# Mutating a minibinder against a GrpB family protein

The target was a GrpB family protein from Peribacillus.

Target sequence: MRKVEIVPYKKEWSKLFHEECQKLQEIFGHELINLYHIGSTAIPTIHAKPIIDILAVVKDVECVADFNKEMEEIGYDARWENGIAGRRFFRKGGDERTHHIHMFQKG

Starting binder: NKLEELERFIRSARERGLEVDVDERVYNEFLERGSPGVPPVAIQTDNPEAAELAERIEEEYVELAYRLVNQ

The two are predicted to dock like this:
């Protein structure tokens, strides 16, 4: 059963985004091209769902599964395309989600 | 052209009754510099009956965001 929760902006979201980016860089190394903070937590003037959405661009999306174990070790669930062709989707925190990662191949 | 695609997306989501917000500072920077990034957009609702629609539209935004950065 899902709840729609919107909370006031928290400055910590930017810090948490940056910290997660460091972890992603350590895991994916040269595979990772760019990371972007997207979604409502990236907008400081609004109330937001407290889930940090990250858009990641990688060199070869078919290689992302090689890193699934490392992602799982830091708390992510690998969801593969999860409804969007060409995406690799990761979510952290289970039912109390904290992060979503949307990975796509640089085209 | 990227701006037009984003504007059409925002208008369409609002016409479906969703709250759509964009960070105007990041949006204006995107306009001026031809950004390597994408303006953050939030698609939200406080109506529980529209929560699944909002999630589907947010997924559409994710695809758009990817296209915007992927030239």
């Amino acid at each position: 059963m899902r709840k729609v929760e919107i909370v006031p902006y928290k400055k910590e979201w930017s810090k948490l985004f940056h910290e997660e980016c460091q972890k992603l860089q350590e895991i994916f190394g040269h595979e990772l091209i760019n990371l972007y903070h997207i979604g409502s937590t990236a907008i400081p003037t609004i109330h937001a769902k407290p889930i940090i959405d990250i858009l990641a661009v990688v060199k070869d999306v078919e290689c992302v599964a090689d890193f699934n174990k490392e992602m799982e070790e830091i708390g992510y669930d690998a969801r593969w395309e999860n409804g969007i062709a060409g995406r690799r989707f990761f979510r952290k925190g289970g039912d109390e989600r904290t992060h979503h990662i949307h990975m796509f191949q640089k085209g | 052209n990227k701006l037009e695609e984003l504007e059409r997306f925002i208008r369409s989501a609002r016409e479906r009754g969703l709250e759509v917000d964009v960070d105007e500072r990041v949006y204006n920077e995107f306009l001026e510099r031809g950004s390597p990034g994408v303006p953050p957009v939030a698609i939200q609702t406080d109506n529980p009956e529209a929560a699944e629609l909002a999630e589907r539209i947010e997924e559409e935004y994710v695809e758009l965001a990817y296209r915007l950065v992927n030239q």

The structures were modeled, not measured, so every effect on binding is a prediction.

## p.Asp23Phe, p.Ala42Phe and p.Asp46Ser

Predicted binding was greatly reduced, and the starting binder remained the working design. Strand residue Ala42 had rested against target Ser40 and loop residue Asp23 against target Ile43, while Asp46 had no stable partner. The candidate could not be placed reliably, perhaps because the new rings needed too much room.

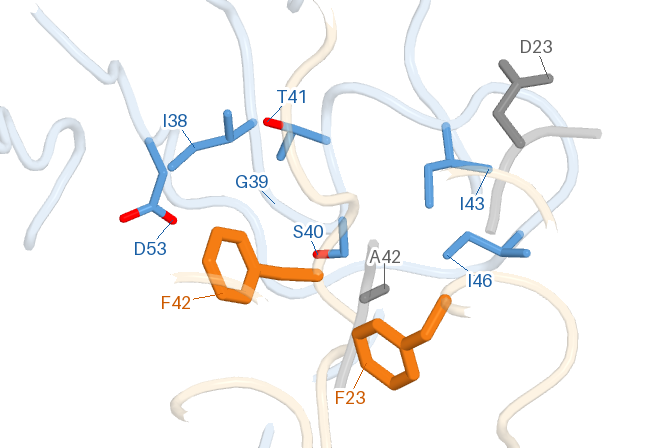
Binder p.Ala42Phe and p.Asp23Phe are overlaid on the earlier pose near target Ser40 and Ile43, with old side chains gray, new ones orange and target residues blue. Only one of the repeated predictions is pictured each time, with dashes for its possible hydrogen bonds; only those that persist from model to model count as bonds in the text.

## p.Pro40Ala and p.Val41Leu

This candidate ranked higher and became the working design. In the binder's loop, Pro40 had touched target Ala42 and Ile43, whereas Ala40 lay against target Ile38 and Ile43. A methyl group plausibly suited these hydrophobic neighbors. Leu41, like the valine before it, only grazed the target, though it may have contributed.

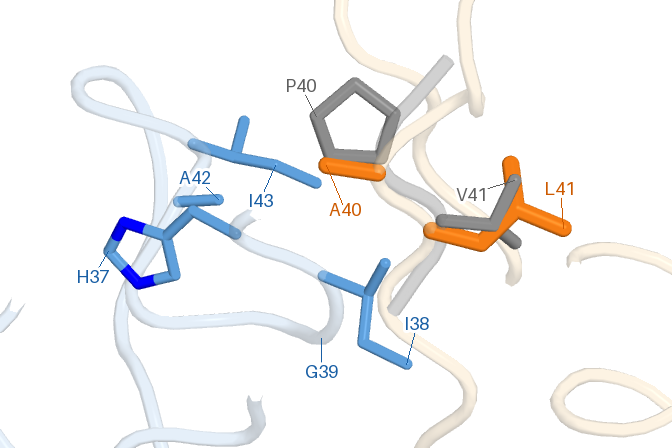
Binder p.Pro40Ala and p.Val41Leu are shown near target Ile38, Ala42 and Ile43.

## p.Val38Trp and p.Leu41Thr

Predicted affinity decreased sharply, so neither mutation was kept. Binder Val38 had leaned on target Tyr36, and Leu41 had skimmed target Gly39, Ser40 and Ile43. No dependable pose emerged. Either the bulky indole or the polar threonine could have disturbed the loop.

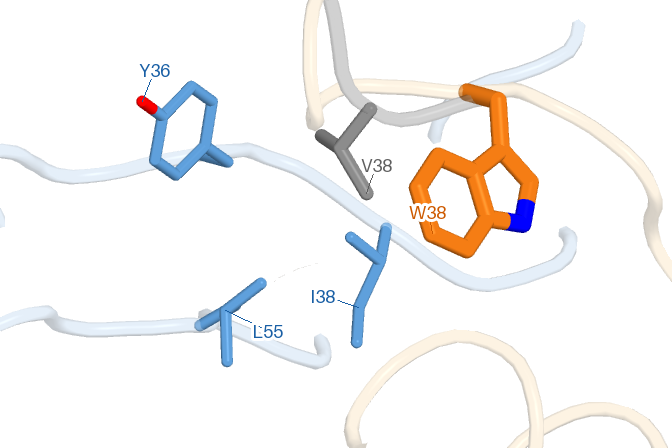
Binder p.Val38Trp is overlaid on the earlier pose beside target Tyr36, Ile38 and Leu55.

## p.Ala40Val and p.Ala65Asp

The pair ranked far lower and was dropped, with no convincing complex to inspect. Valine may have crowded the spot that binder Ala40 occupied against target Ile38 and Ile43. Alternatively, replacing Ala65 in helix 3 may have put an unpaired charge beside hydrophobic target Leu55.

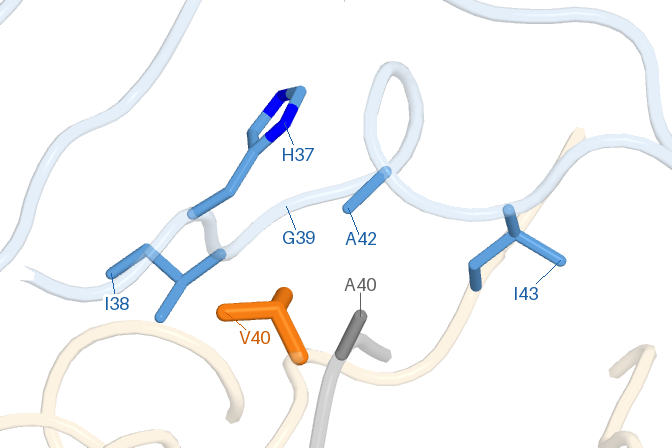
Binder p.Ala40Val is overlaid on the earlier pose near target Ile38 and Ile43.

## p.Val38Ile and p.Asn70Ser

The predicted effect was negative, and the working design stood. Binder Ile38 kept the contact with target Tyr36 and also reached target Ile38. However, Ser70 lost the hydrogen bond that Asn70 had made to the backbone of target Gly107. Serine may have been too short, although the two mutations were not separated.

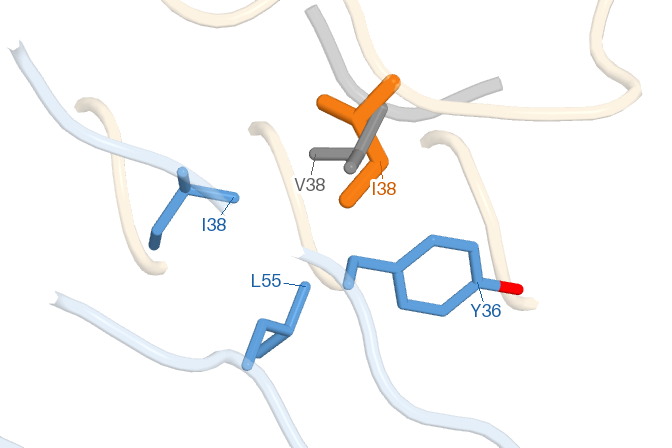
Binder p.Val38Ile is shown with target Tyr36, Ile38 and Leu55.

## p.Asp23Ala and p.Val38Trp

This candidate ranked much lower and was discarded without a reliable pose. Binder Asp23 had only brushed target Ala42 and Ile43, while Val38 had sat against target Tyr36. The same result with a different partner mutation strengthened the suspicion that Trp38 was too large.

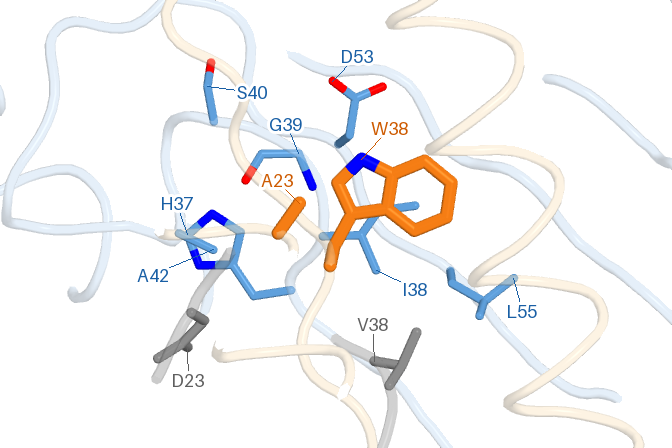
Binder p.Val38Trp and p.Asp23Ala are overlaid on the earlier pose near target Ile38, Ala42 and Leu55.

## p.Asn28Gln, p.Pro36Val, p.Glu58Phe and p.Tyr66Asp

Predicted affinity increased, and all four mutations were carried forward. Binder positions 28 and 36 lacked stable target contacts before and after. In helix 3, Glu58 had no steady partner in the working design, but Phe58 settled against target Ile38, Gly39 and Asp53. Asp66 stayed against target Phe104 while giving up the tyrosine's packing and backbone hydrogen bond with target Gln105.

Elsewhere, binder Asn70 picked up a hydrogen bond to that backbone and a contact with target Lys106, and binder Leu41 formed a backbone-to-backbone hydrogen bond with target Ile38. Surface buried by the new ring may have helped, but no mutation was isolated.

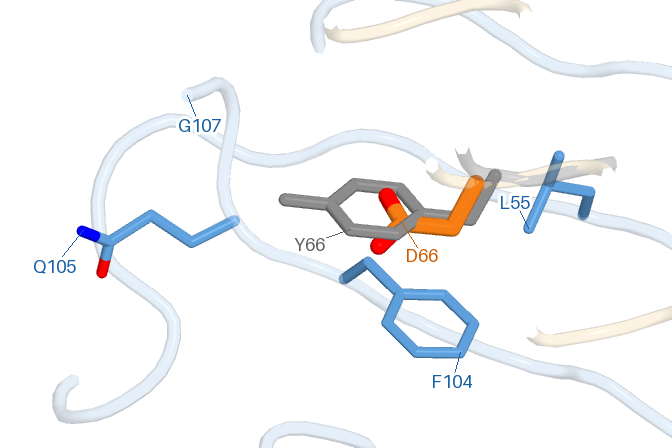
Binder p.Tyr66Asp is shown near target Phe104 and Gln105.

## p.Leu41Phe and p.Asp46Gly

A large decrease in predicted affinity ruled this pair out. Binder Phe41 lost the backbone hydrogen bond to target Ile38, and position 46 still had no stable partner. Binder Ala40 and Phe58 also let go of target Ile38, and Val38 of target Tyr36. The ring may have displaced the loop, or glycine may have loosened the fold.

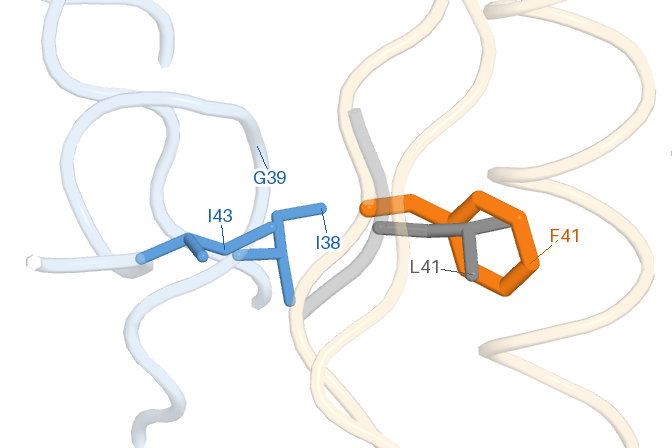
Binder p.Leu41Phe is shown beside target Ile38, Gly39 and Ile43.

## p.Asp23Ile and p.Gln44Tyr

Predicted binding was strongly reduced, leaving the working design in place. Binder Asp23 had made only glancing contacts, but strand residue Gln44 had hydrogen-bonded to the backbone of target His47. A rigid tyrosine probably could not copy the flexible amide's geometry, though the pose was too uncertain to tell.

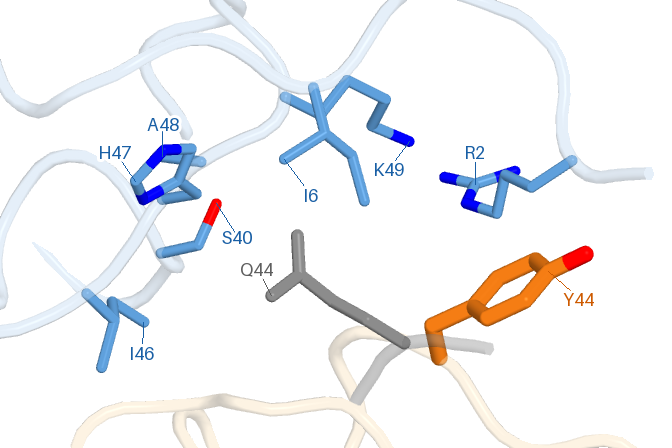
Binder p.Gln44Tyr is overlaid on the earlier pose near target Ile46, His47 and Lys49.

## p.Gln44Arg and p.Ala65Leu

These mutations ranked lower and were set aside. Binder Arg44 merely grazed target Ile46 and His47, losing glutamine's hydrogen bond. Leu65 reached target Ile38 and Leu55, but binder Leu41 lost its backbone bond to target Ile38, and Phe58 its contact there. The added packing apparently did not offset these losses.

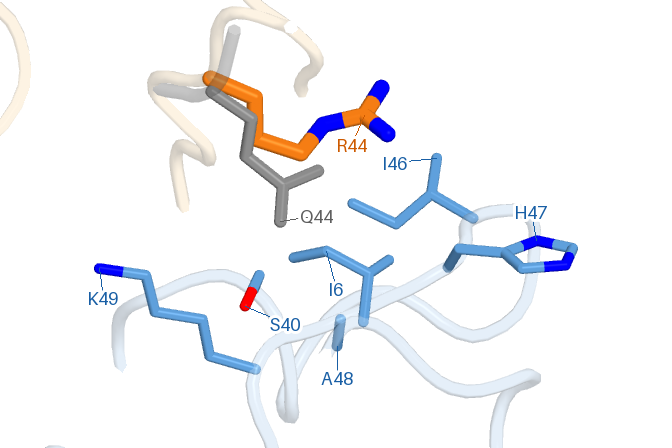
Binder p.Gln44Arg is shown near target Ile46, His47 and Lys49.

## p.Glu55Asp and p.Glu59Tyr

Predicted affinity decreased, so both glutamates in helix 3 stayed. Binder Glu55 had formed a salt bridge with target Lys49, which the shorter aspartate did not maintain. Tyr59 lay against target Ile84 and Arg87 but lacked the charge for Glu59's salt bridge to that arginine. Both reach and charge seemed to matter.

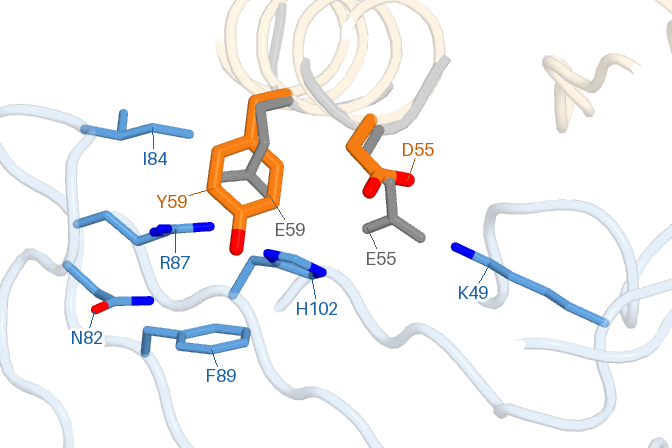
Binder p.Glu59Tyr and p.Glu55Asp are shown with target Lys49, Ile84 and Arg87.

## p.Leu3Arg, p.Asp21Leu and p.Tyr61Phe

The predicted effect was positive, making this the working design. Binder position 3 had no stable target contact either way. On the first strand, Leu21 replaced a charged group against target Ile46, and in helix 3, Phe61 engaged target Ile38, which tyrosine had only brushed. Better hydrophobic matching was a plausible cause, even though binder Val38 lost its packing on target Tyr36 and Phe58 on target Ile38.

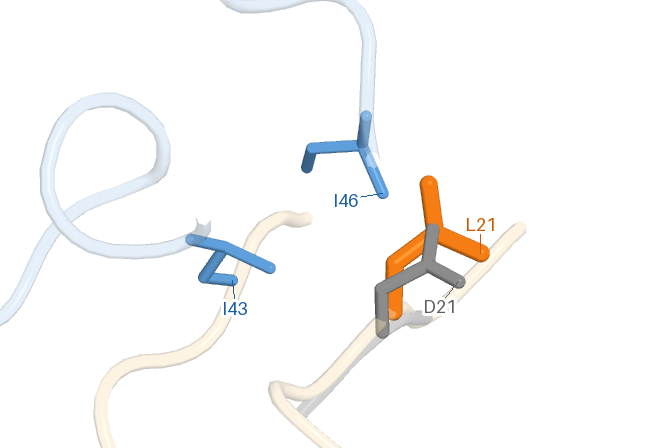
Binder p.Asp21Leu is shown beside target Ile43 and Ile46.

## p.Leu31Val and p.Val36Pro

Predicted binding was improved, and both mutations were kept, restoring the original proline. Neither position 31 in the binder's second helix nor loop position 36 held a steady target contact before or after, so the contacts did not explain the gain.

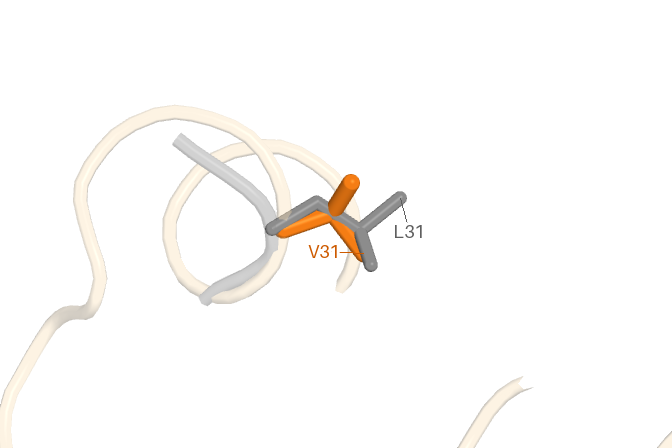
Binder p.Leu31Val is shown with no target residue close enough to draw.

## p.Ala40Tyr and p.Ala42Met

The candidate ranked far lower and was rejected, lacking a trustworthy pose. Binder Ala40 had fitted against target Ile38 and Ile43, and binder Ala42 against target Ser40. As with earlier enlargements at these positions, crowding was a likely explanation.

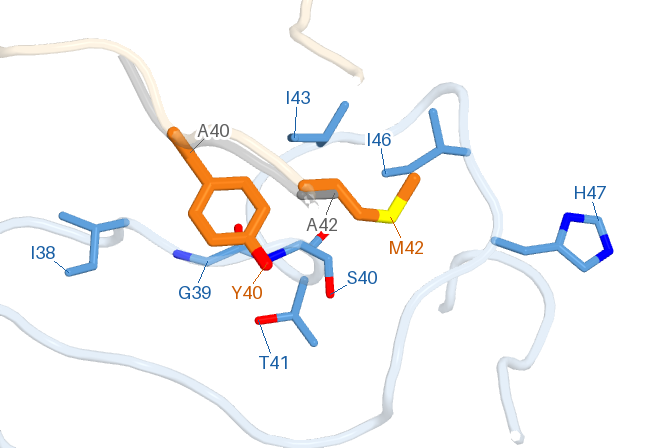
Binder p.Ala40Tyr and p.Ala42Met are overlaid on the earlier pose near target Ile38, Ser40 and Ile43.

## p.Leu41Phe, p.Gln44Asn, p.Glu59Asp and p.Val69Gln

Predicted affinity decreased steeply, and nothing was carried forward. Binder Leu41 and Gln44 had bonded to the backbones of target Ile38 and His47, Glu59 had paired with target Arg87, and Val69 had rested on target Tyr36 and Leu55. Shortened polar side chains, a bulkier loop or an amide on a hydrophobic patch could each have hurt, but no reliable pose distinguished them.

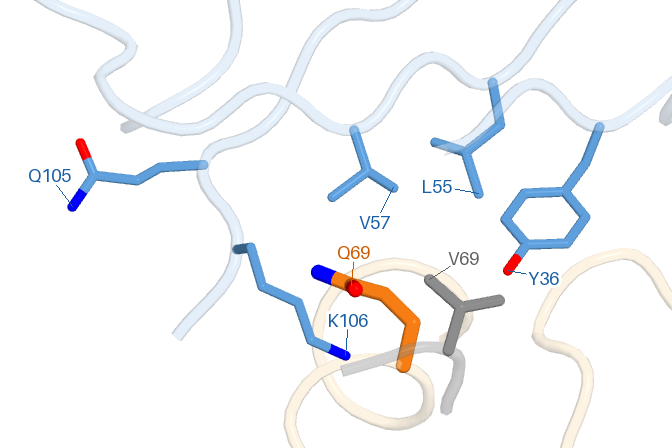
Binder p.Val69Gln is shown near target Tyr36 and Leu55.

## p.Val38Ile, p.Pro48Gly, p.Glu59Leu and p.Asp66Tyr

This combination ranked lower and was not adopted. Binder Ile38, like valine, only skimmed target Ile38. Gly48 lost proline's contact with target Met1, and Leu59 kept target Ile84 but lost the salt bridge to target Arg87. Tyr66 regained its packing and hydrogen bond with target Gln105, while binder Asn70 lost its bond there.

Binder Asp23 gained a contact with target Pro44, but Val62 left target Ile84 and Val69 left target Leu55. The losses apparently outweighed the gains.

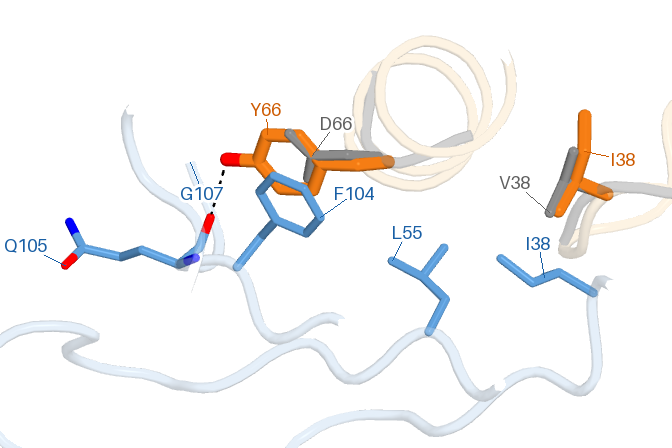
Binder p.Asp66Tyr and p.Val38Ile are shown near target Ile38, Phe104 and Gln105.

## The final design and what the predictions favored

The best design was the candidate that introduced p.Leu31Val and p.Val36Pro. It ranked far higher than the start, with a confidently modeled interface.

Final binder: NKREELERFIRSARERGLEVLVDERVYQEFVERGSPGVPALAIQTDNPEAAELAERIFEEFVELADRLVNQ

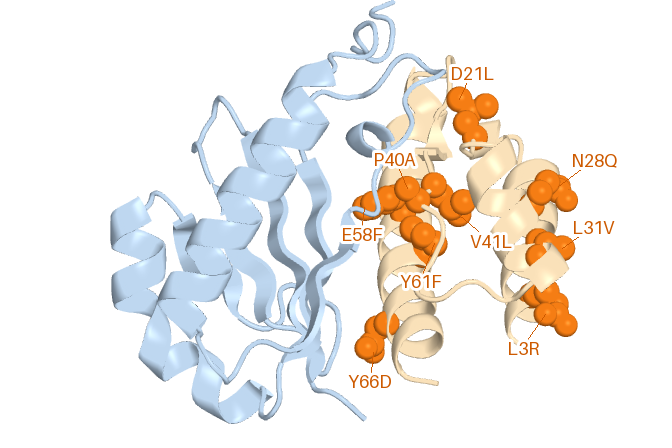
The final complex shows the target in pale blue, the binder in pale orange and side chains that differ from the start as orange spheres.

Because mutations came in groups, the preferences at single positions remained inferences. The predictions favored hydrophobic coverage: binder Leu21 on target Ile46, Phe61 on target Ile38, Phe58 over target Gly39 and Asp53, Val62 against target Ile84, His102 and Phe104, and Val69 on target Tyr36 and Leu55. Near target Ile38, Ser40 and Ile43, they favored small alanines at binder positions 40 and 42, with Leu41 bonding backbone to backbone.

Polar positions appeared to need the right length and charge: binder Gln44 for the backbone of target His47, Asn70 for the backbones of target Gln105 and Gly107, and Glu55 and Glu59 for target Lys49 and Arg87. The changes to avoid, on these predictions, were aromatic bulk at binder positions 38 and 40 to 42, shortening or replacing those polar side chains, and placing polar groups against target Leu55.